A binder for this site had to cover exposed methionine, leucine, isoleucine and phenylalanine side chains while accommodating the charged and polar groups scattered among them. Burying a hydrocarbon surface is generally favorable, but stripping water from a charge is costly unless a partner replaces it. The target was a flavodoxin domain-containing protein from Bacillaceae, and the binder was a helical miniprotein of 87 residues.

Target sequence: MSTLIVYATKHGTTEKAVERLEEMLSDTIDKVNIGKERINNIEEYDCIVIGGSIHMGNIQKKIRKFIKTNEQLLITKKIGLFLCCMRTDQEAEDQFNAAYPEILRNQAIATELFGGEFIISKMSKLDKMIIEKVSGETEDSSSLNVKVIERFAKKINDQLVLER

Starting binder: SNEMAKGMSPADAAEFDRNMAELLRLLEKMRKIHAKDPGGNFPPADRAEWKRLTPKVAKVSKKMYKLMGEDEDPEINDAAIDFLSAY

Co-folded model of the target and the binder:
């Protein structure tokens, strides 16, 4: 059994989450940052995990394009779906449902909202000034939830053990 | 702000302040659109307004970087919009 993690990251939050997830999965894991690399040989994997973050109201375009291009192959696989976002309520669920087509969401063996981060220290000089002026905030913040990542990994690990 | 203005002529500081006010005004409009549909599936009128605002934000941002003595040609202020939308 082998698992591919396909992810996109802008400020490193999703990559950080993927690194934690990789440590918790019991399978042979490959990972691809689709923002930096092209994906080859996705058909070789038994499980595909897909995740990204919300920017300007949408999951990264490269994630949406990957799903659209590969939908027919993806529906033959075990699917894990995650989203890194700061919202935790109905709006977070709406963002998740807009990010992933219903066919994948219904088929997924694991779905979770991992939480997110605002890495103010990595933002442009102008963005930092705007945020400080409006909110008074100057420090990085993280709601990345390791227990949720563990729960996601357990769902995948349990399903792979039960595979016949 | 006053910290950034320390290295500027009075005229440049005044221009920076005007551009900051304009930038905040434009970003508030974008935040209001985002707040109506955080999933990003804006109604046609809101999508048209978003597309209209985007180049205006870029133009103001470019002016402000120039006044700060930066040569970088910045993208839209999406990190700030994401923060303000979630804050």
């Amino acid at each position: 059994m082998s698992t591919l993690i396909v992810y996109a990251t802008k400020h490193g939050t999703t990559e950080k989450a993927v690194e934690r997830l990789e440590e918790m999965l019991s399978d042979t894991i490959d990972k691809v940052n689709i923002g930096k690399e092209r994906i080859n040989n996705i058909e070789e994997y038994d499980c595909i995990v897909i995740g990204g973050s919300i920017h300007m109201g949408n999951i990264q375009k490269k994630i949406r394009k990957f799903i659209k291009t590969n939908e027919q192959l993806l529906i033959t696989k075990k699917i894990g779906l995650f989203l890194c976002c700061m919202r935790t309520d109905q709006e977070a669920e709406d963002q998740f449902n807009a990010a992933y087509p219903e066919i994948l969401r219904n088929q997924a063996i694991a779905t979770e909202l991992f939480g997110g981060e605002f890495i103010i220290s990595k933002m442009s000089k102008l963005d930092k000034m705007i945020i400080e002026k409006v909110s008074g905030e100057t420090e990085d913040s993280s709601s990345l939830n390791v227990k949720v990542i563990e729960r996601f990994a357990k769902k995948i690990n349990d399903q792979l053990v039960l595979e016949r | 702000s006053n910290e950034m203005a320390k290295g500027m002529s009075p005229a440049d500081a005044a221009e920076f302040d005007r551009n900051m006010a304009e930038l905040l005004r434009l970003l508030e409009k974008m935040r209001k659109i985002h707040a109506k549909d955080p999933g990003g599936n804006f109604p046609p009128a809101d999508r048209a307004e978003w597309k209209r605002l985007t180049p205006k934000v870029a133009k103001v941002s470019k002016k402000m970087y120039k006044l700060m003595g930066e040569d970088e040609d910045p993208e839209i202020n999406d990190a700030a919009i994401d923060f303000l939308s979630a804050y």

All structures and outcomes here came from computation, with no assay behind them. Each candidate carried one or two substitutions in the binder and was compared with the incumbent, the best design up to that point.

The first candidate combined L24I and N77S, and predicted affinity was essentially unchanged. On the binder's first helix, Ile24 kept the leucine's contact with target Lys133 and added Val134. In a binder loop, Ser77 hydrogen-bonded to target Asp127 as the asparagine had. Each replacement preserved the chemistry of its position, and the starting design remained the incumbent.

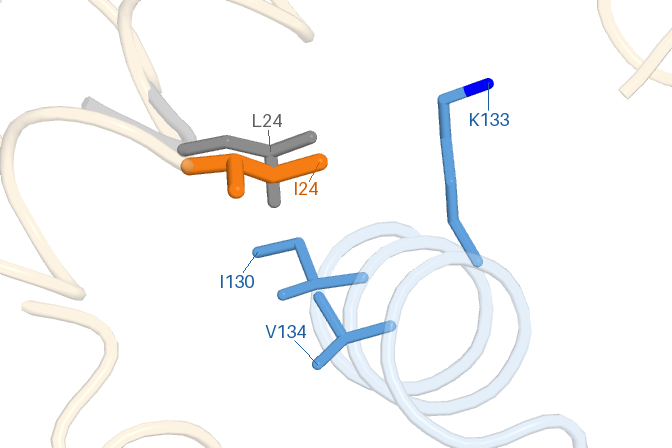
L24I beside target Ile130, Lys133 and Val134, with the old side chain gray, the new one orange and target residues blue. Only one of the repeated predictions is pictured each time, with dashes for its possible hydrogen bonds; a bond that most other predictions lack is treated as absent in the text.

With G39Y and D82H, predicted affinity decreased. Binder Gly39 had been a loop residue grazing target Gly57, Asn58, Gln95 and Ala98. Asp82, on the third helix, had hydrogen-bonded to target His55 and the backbone of Met56. The candidate could not be placed reliably on the target, so its contacts were unknown. Crowding by tyrosine and loss of the carboxylate were both plausible causes.

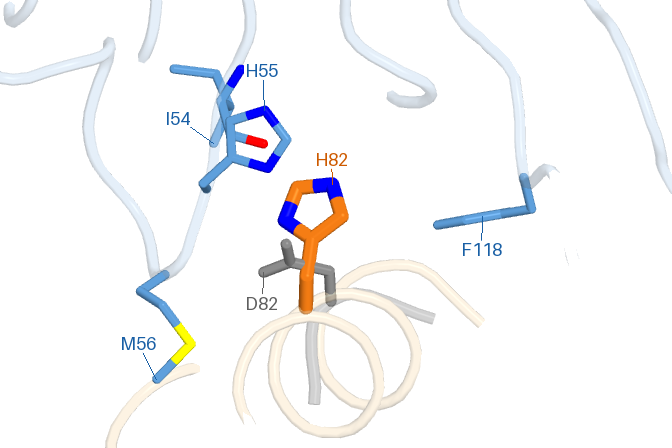
D82H, overlaid on the earlier design's pose, with target Ile54, His55, Met56 and Phe118.

M64F scored level with the incumbent. On the second helix, methionine and phenylalanine both rested against target Leu126, suggesting that either hydrophobic shape would serve. Binder Asp82 lost its hydrogen bond to target His55 without evident cost.

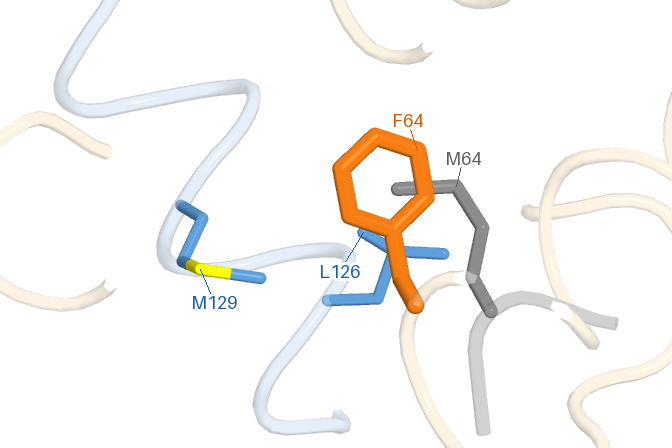
M64F near target Leu126 and Met129.

Y65R increased predicted affinity and became the incumbent. The tyrosine, on the second helix, had hydrogen-bonded to target Ser124 and the backbone of Leu126, and had packed against Leu126. Arginine only brushed that leucine, so the local contacts did not explain the gain. Changes elsewhere may have contributed: binder His34 formed a hydrogen bond to the backbone of target Gly57, and binder Met68 reached target Leu126.

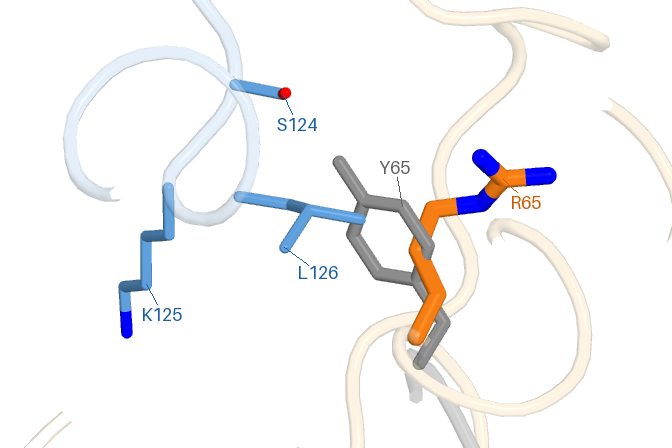
Y65R with target Ser124, Lys125 and Leu126.

E72I made no appreciable difference to predicted affinity. The loop glutamate had lain against target Ser124, whereas isoleucine found no lasting partner. Binder Glu70 and Arg65 picked up contacts with that serine, perhaps compensating.

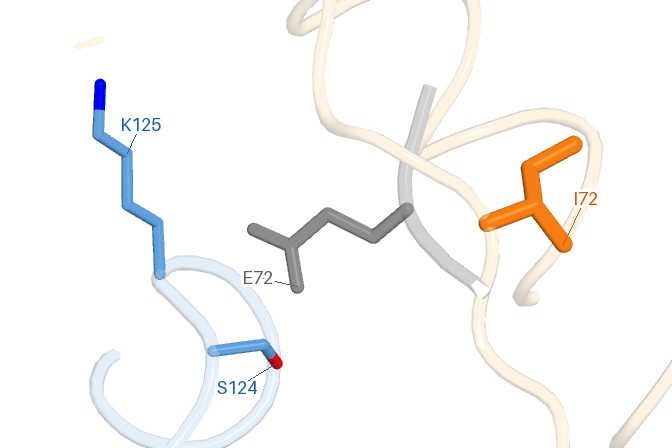
E72I near target Ser124 and Lys125.

The candidate bearing Y87F scored below the incumbent. The binder's C-terminal tyrosine had packed against target Ser135 and hydrogen-bonded to its backbone. Phenylalanine, lacking the hydroxyl, lost both interactions and merely skimmed target Arg87. The hydroxyl probably helped position the ring, although the bond from binder His34 to target Gly57 also disappeared.

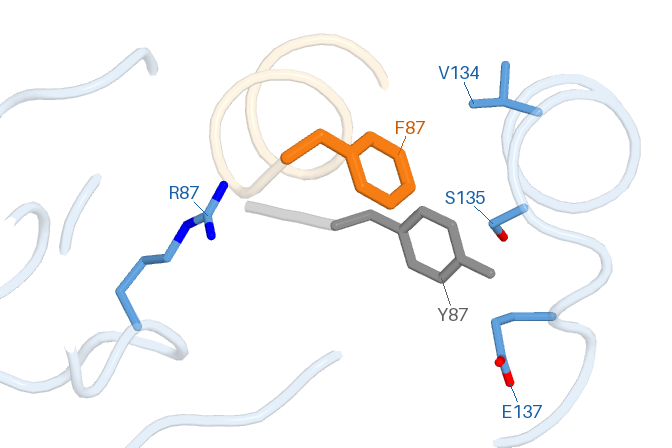
Y87F among target Arg87, Val134, Ser135 and Glu137.

Predicted affinity decreased when G40Y was paired with E72D. Binder Gly40 had sat in a loop just touching target Gly57 and Asn58, and tyrosine there packed against Gly57 and Gln95. However, binder His34 and Pro38 lost their hydrogen bonds to those same two residues, while the shorter Asp72 let go of target Ser124. Since position 72 had already tolerated losing that contact, the bulky ring was the likelier cause, though it was not tested alone.

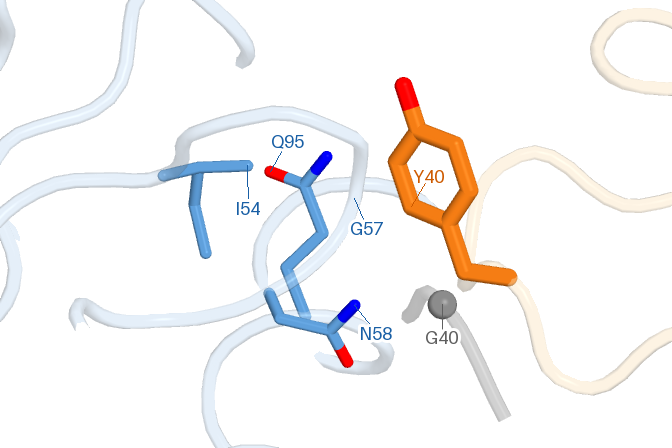
G40Y with target Ile54, Gly57, Asn58 and Gln95.

A86Y scored above the incumbent and replaced it. Near the end of the third helix, alanine had reached only target Phe118, whereas tyrosine also covered target Met86 and Arg87. A broad ring suits such a patch because it can lie against aromatic, methionine and arginine side chains alike. The added packing apparently outweighed a lost salt bridge between binder Asp78 and target Lys10.

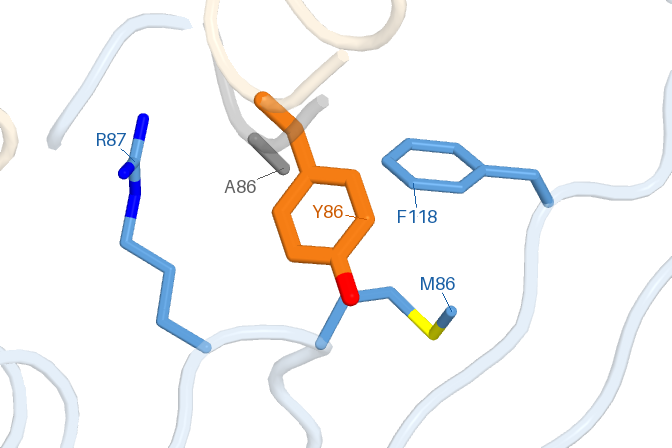
A86Y with target Met86, Arg87 and Phe118.

N77S, now made alone, decreased predicted affinity. Asn77 had hydrogen-bonded to target Asp127 and packed against Ile130. Serine still bonded to the aspartate but left the isoleucine. Nearby packing shifted too: binder Leu23, Ala79 and Ala80 lost contacts, while Met20 and Ile76 gained some. The same substitution had been part of a neutral pair in the starting design, where Asn77 lacked the Ile130 contact, so its cost seemed to depend on its surroundings.

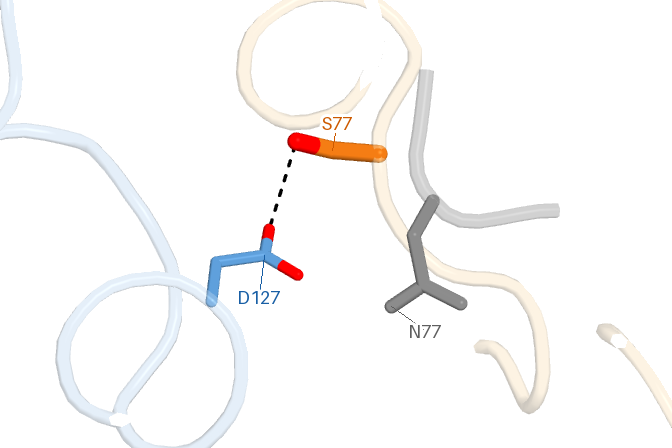
N77S beside target Asp127, with the old binder overlaid on the new pose.

Together, A79L and Y86H scored below the incumbent. On the third helix, Leu79 kept the alanine's contact with target Met123 and added His11. His86 retained target Phe118 but gave up Met86 and Arg87. That retreat was consistent with a need for a large ring at position 86, but the leucine could have shared responsibility.

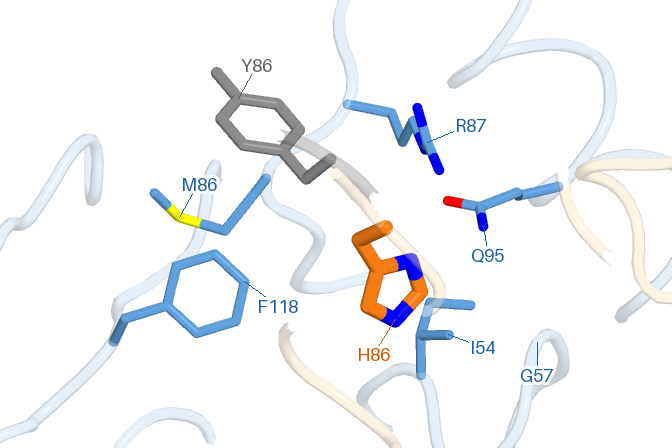
Y86H amid target Ile54, Gly57, Met86, Arg87, Gln95 and Phe118.

F83L brought a decrease in predicted affinity. From the third helix, the phenylalanine had packed against target Phe118, Ile120, Ile131 and Glu137. Leucine kept the hydrophobic partners but no longer reached Glu137, and binder Asn77 lost its side-chain bond to target Asp127. Hydrophobicity alone was apparently insufficient, and the larger, flat ring probably filled the space better.

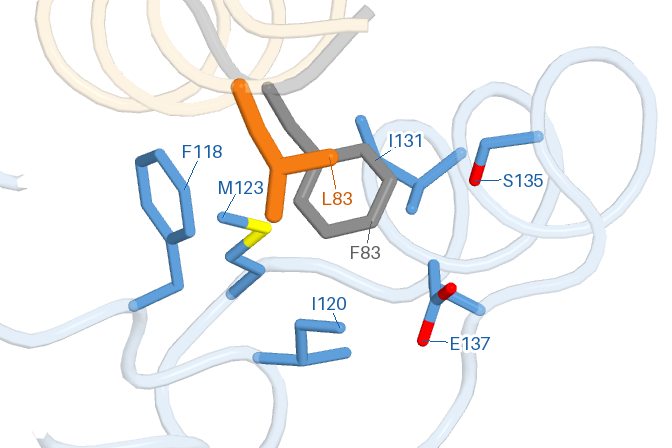
F83L with target Phe118, Ile120, Met123, Ile131, Ser135 and Glu137.

The pair P38R and W50G also lowered predicted affinity. Binder Pro38 had packed against target Arg87, while the new arginine hovered near target Glu91 and Asp94 without forming a salt bridge. On the second helix, replacing Trp50 with glycine removed a large surface from target Met56, and binder Asp82 lost its packing on that methionine as well. Either substitution could have been responsible, since one gave up a rigid loop residue and the other a hydrophobic contact.

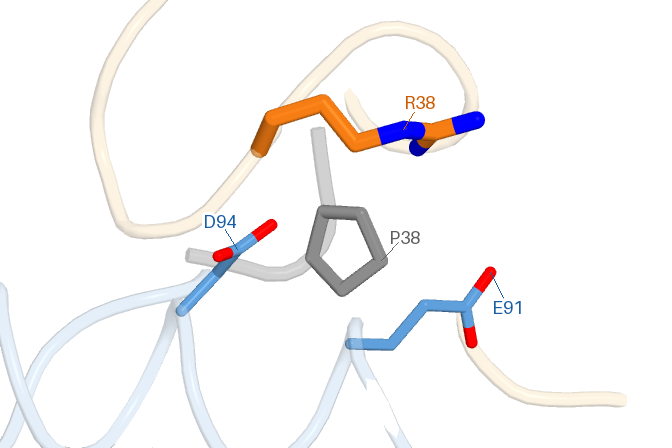
P38R near target Glu91 and Asp94, with the old binder overlaid on the new pose.

F83R scored far below the incumbent. Arginine stayed against target Phe118 and formed a salt bridge with Glu137, but abandoned Ile120 and Ile131. Binder Tyr86 also came away from target Phe118. The new ion pair evidently could not repay the lost nonpolar packing. The order at position 83, phenylalanine over leucine over arginine, pointed to a pocket that favored a large hydrophobic occupant.

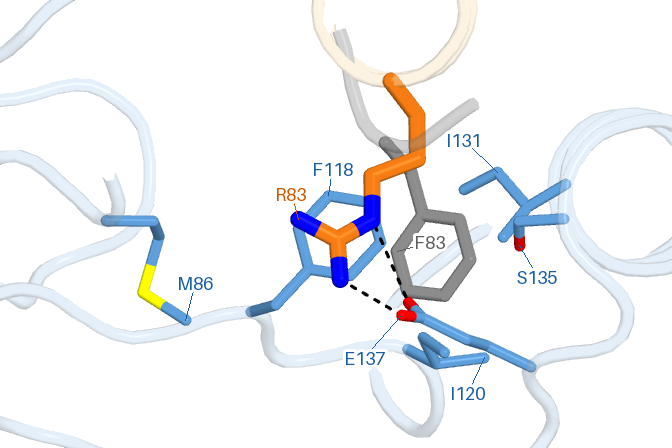
F83R with target Met86, Phe118, Ile120, Ile131, Ser135 and Glu137.

Predicted affinity held steady with E70S. The loop glutamate had packed against target Lys125 and hydrogen-bonded to its backbone, and serine did neither. Binder Glu72 took over both interactions, which suggested some redundancy in this acidic loop.

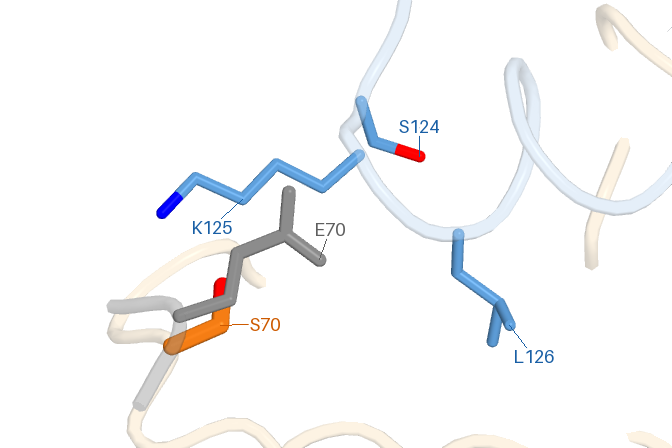
E70S near target Ser124, Lys125 and Leu126.

G39T and R65K together increased predicted affinity, and both were carried forward in a new incumbent. Where glycine had only grazed target Gly57 and Asn58, threonine packed against Asp94, Gln95 and Ala98. Its compact side chain, part methyl and part hydroxyl, plausibly suited that mixed surface. Lys65 gave up the arginine's hydrogen bond to target Ser124 and made only slight contact with Leu126. Elsewhere, binder Glu70 gained a salt bridge with target Lys125, and binder Ser85 a hydrogen bond to target Arg87. Neither substitution was isolated, so the credit belonged to the pair.

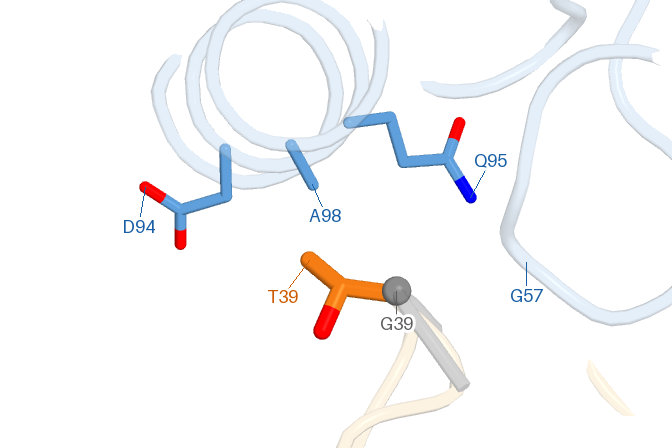
G39T with target Gly57, Asp94, Gln95 and Ala98.

M4L scored about even with the incumbent. Near the binder's N-terminus, methionine had touched target Lys125 and Met129, and the shorter leucine kept only Met129. The lysine contact seemed to contribute little.

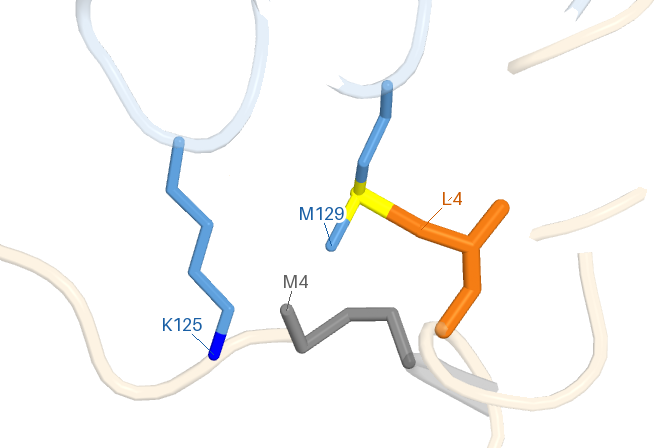
M4L beside target Lys125 and Met129.

E70Q left predicted affinity much the same. Glutamine preserved the packing against target Lys125 but, being neutral, could not keep the salt bridge. As with serine at this position, removing the charge cost little, perhaps because water competes well for such partners.

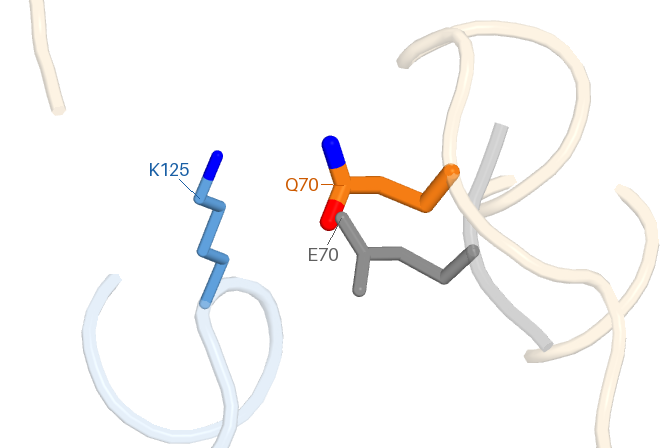
E70Q beside target Lys125.

For S61E, predicted affinity decreased. On the second helix, serine had been in marginal contact with target Leu126. Glutamate packed against that leucine but brought its negative charge close to target Asp127, and binder Asn77 lost its hydrogen bond to the aspartate. Repulsion probably outweighed the extra packing.

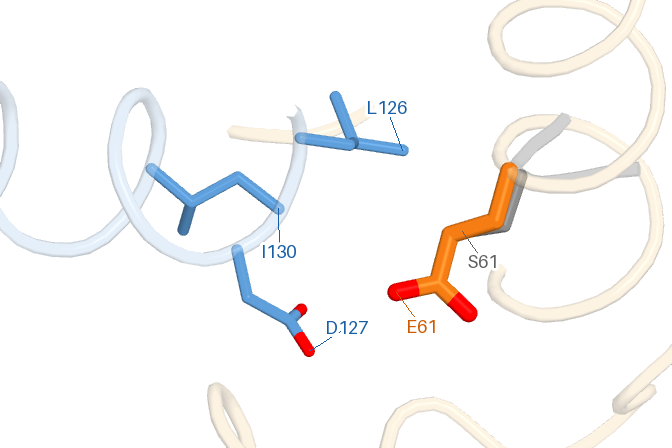
S61E with target Leu126, Asp127 and Ile130.

The best design overall was therefore the incumbent carrying G39T, Y65K and A86Y, with position 65 having passed through arginine. It scored far above the starting design, and its interface was predicted with confidence.

Final binder: SNEMAKGMSPADAAEFDRNMAELLRLLEKMRKIHAKDPTGNFPPADRAEWKRLTPKVAKVSKKMKKLMGEDEDPEINDAAIDFLSYY

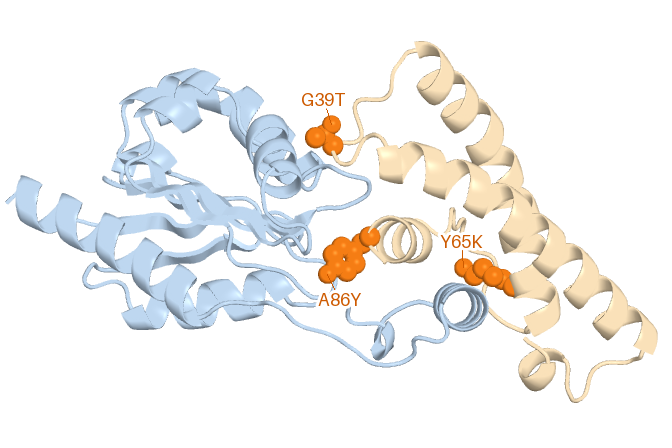
The final complex, with the target pale blue, the binder pale orange and the side chains that differ from the start as orange spheres.

Taken together, the predictions favored large aromatic side chains toward the binder's C-terminus: phenylalanine at 83 against target Phe118, Ile120 and Ile131, tyrosine at 86 across target Met86, Arg87 and Phe118, and tyrosine at 87 beside target Ser135. Asparagine at 77 was preferred for engaging target Asp127 and Ile130 together. Threonine at 39 and lysine at 65 were favored as a pair, and arginine at 65 had already scored above tyrosine. Hydrophobic residues on the first two helices covered target Leu126, Met129, Ile130 and Met56, though few of them were tested individually. Positions 4, 64, 70 and 72 each tolerated change.

The predictions disfavored a smaller or, especially, a positively charged residue at 83, removal of the hydroxyl at 87, and an acid at 61 near target Asp127. With less certainty, because the substitutions came in pairs, they argued against bulky residues in the loop at 38 to 40, histidine at 82 or 86, and loss of Trp50.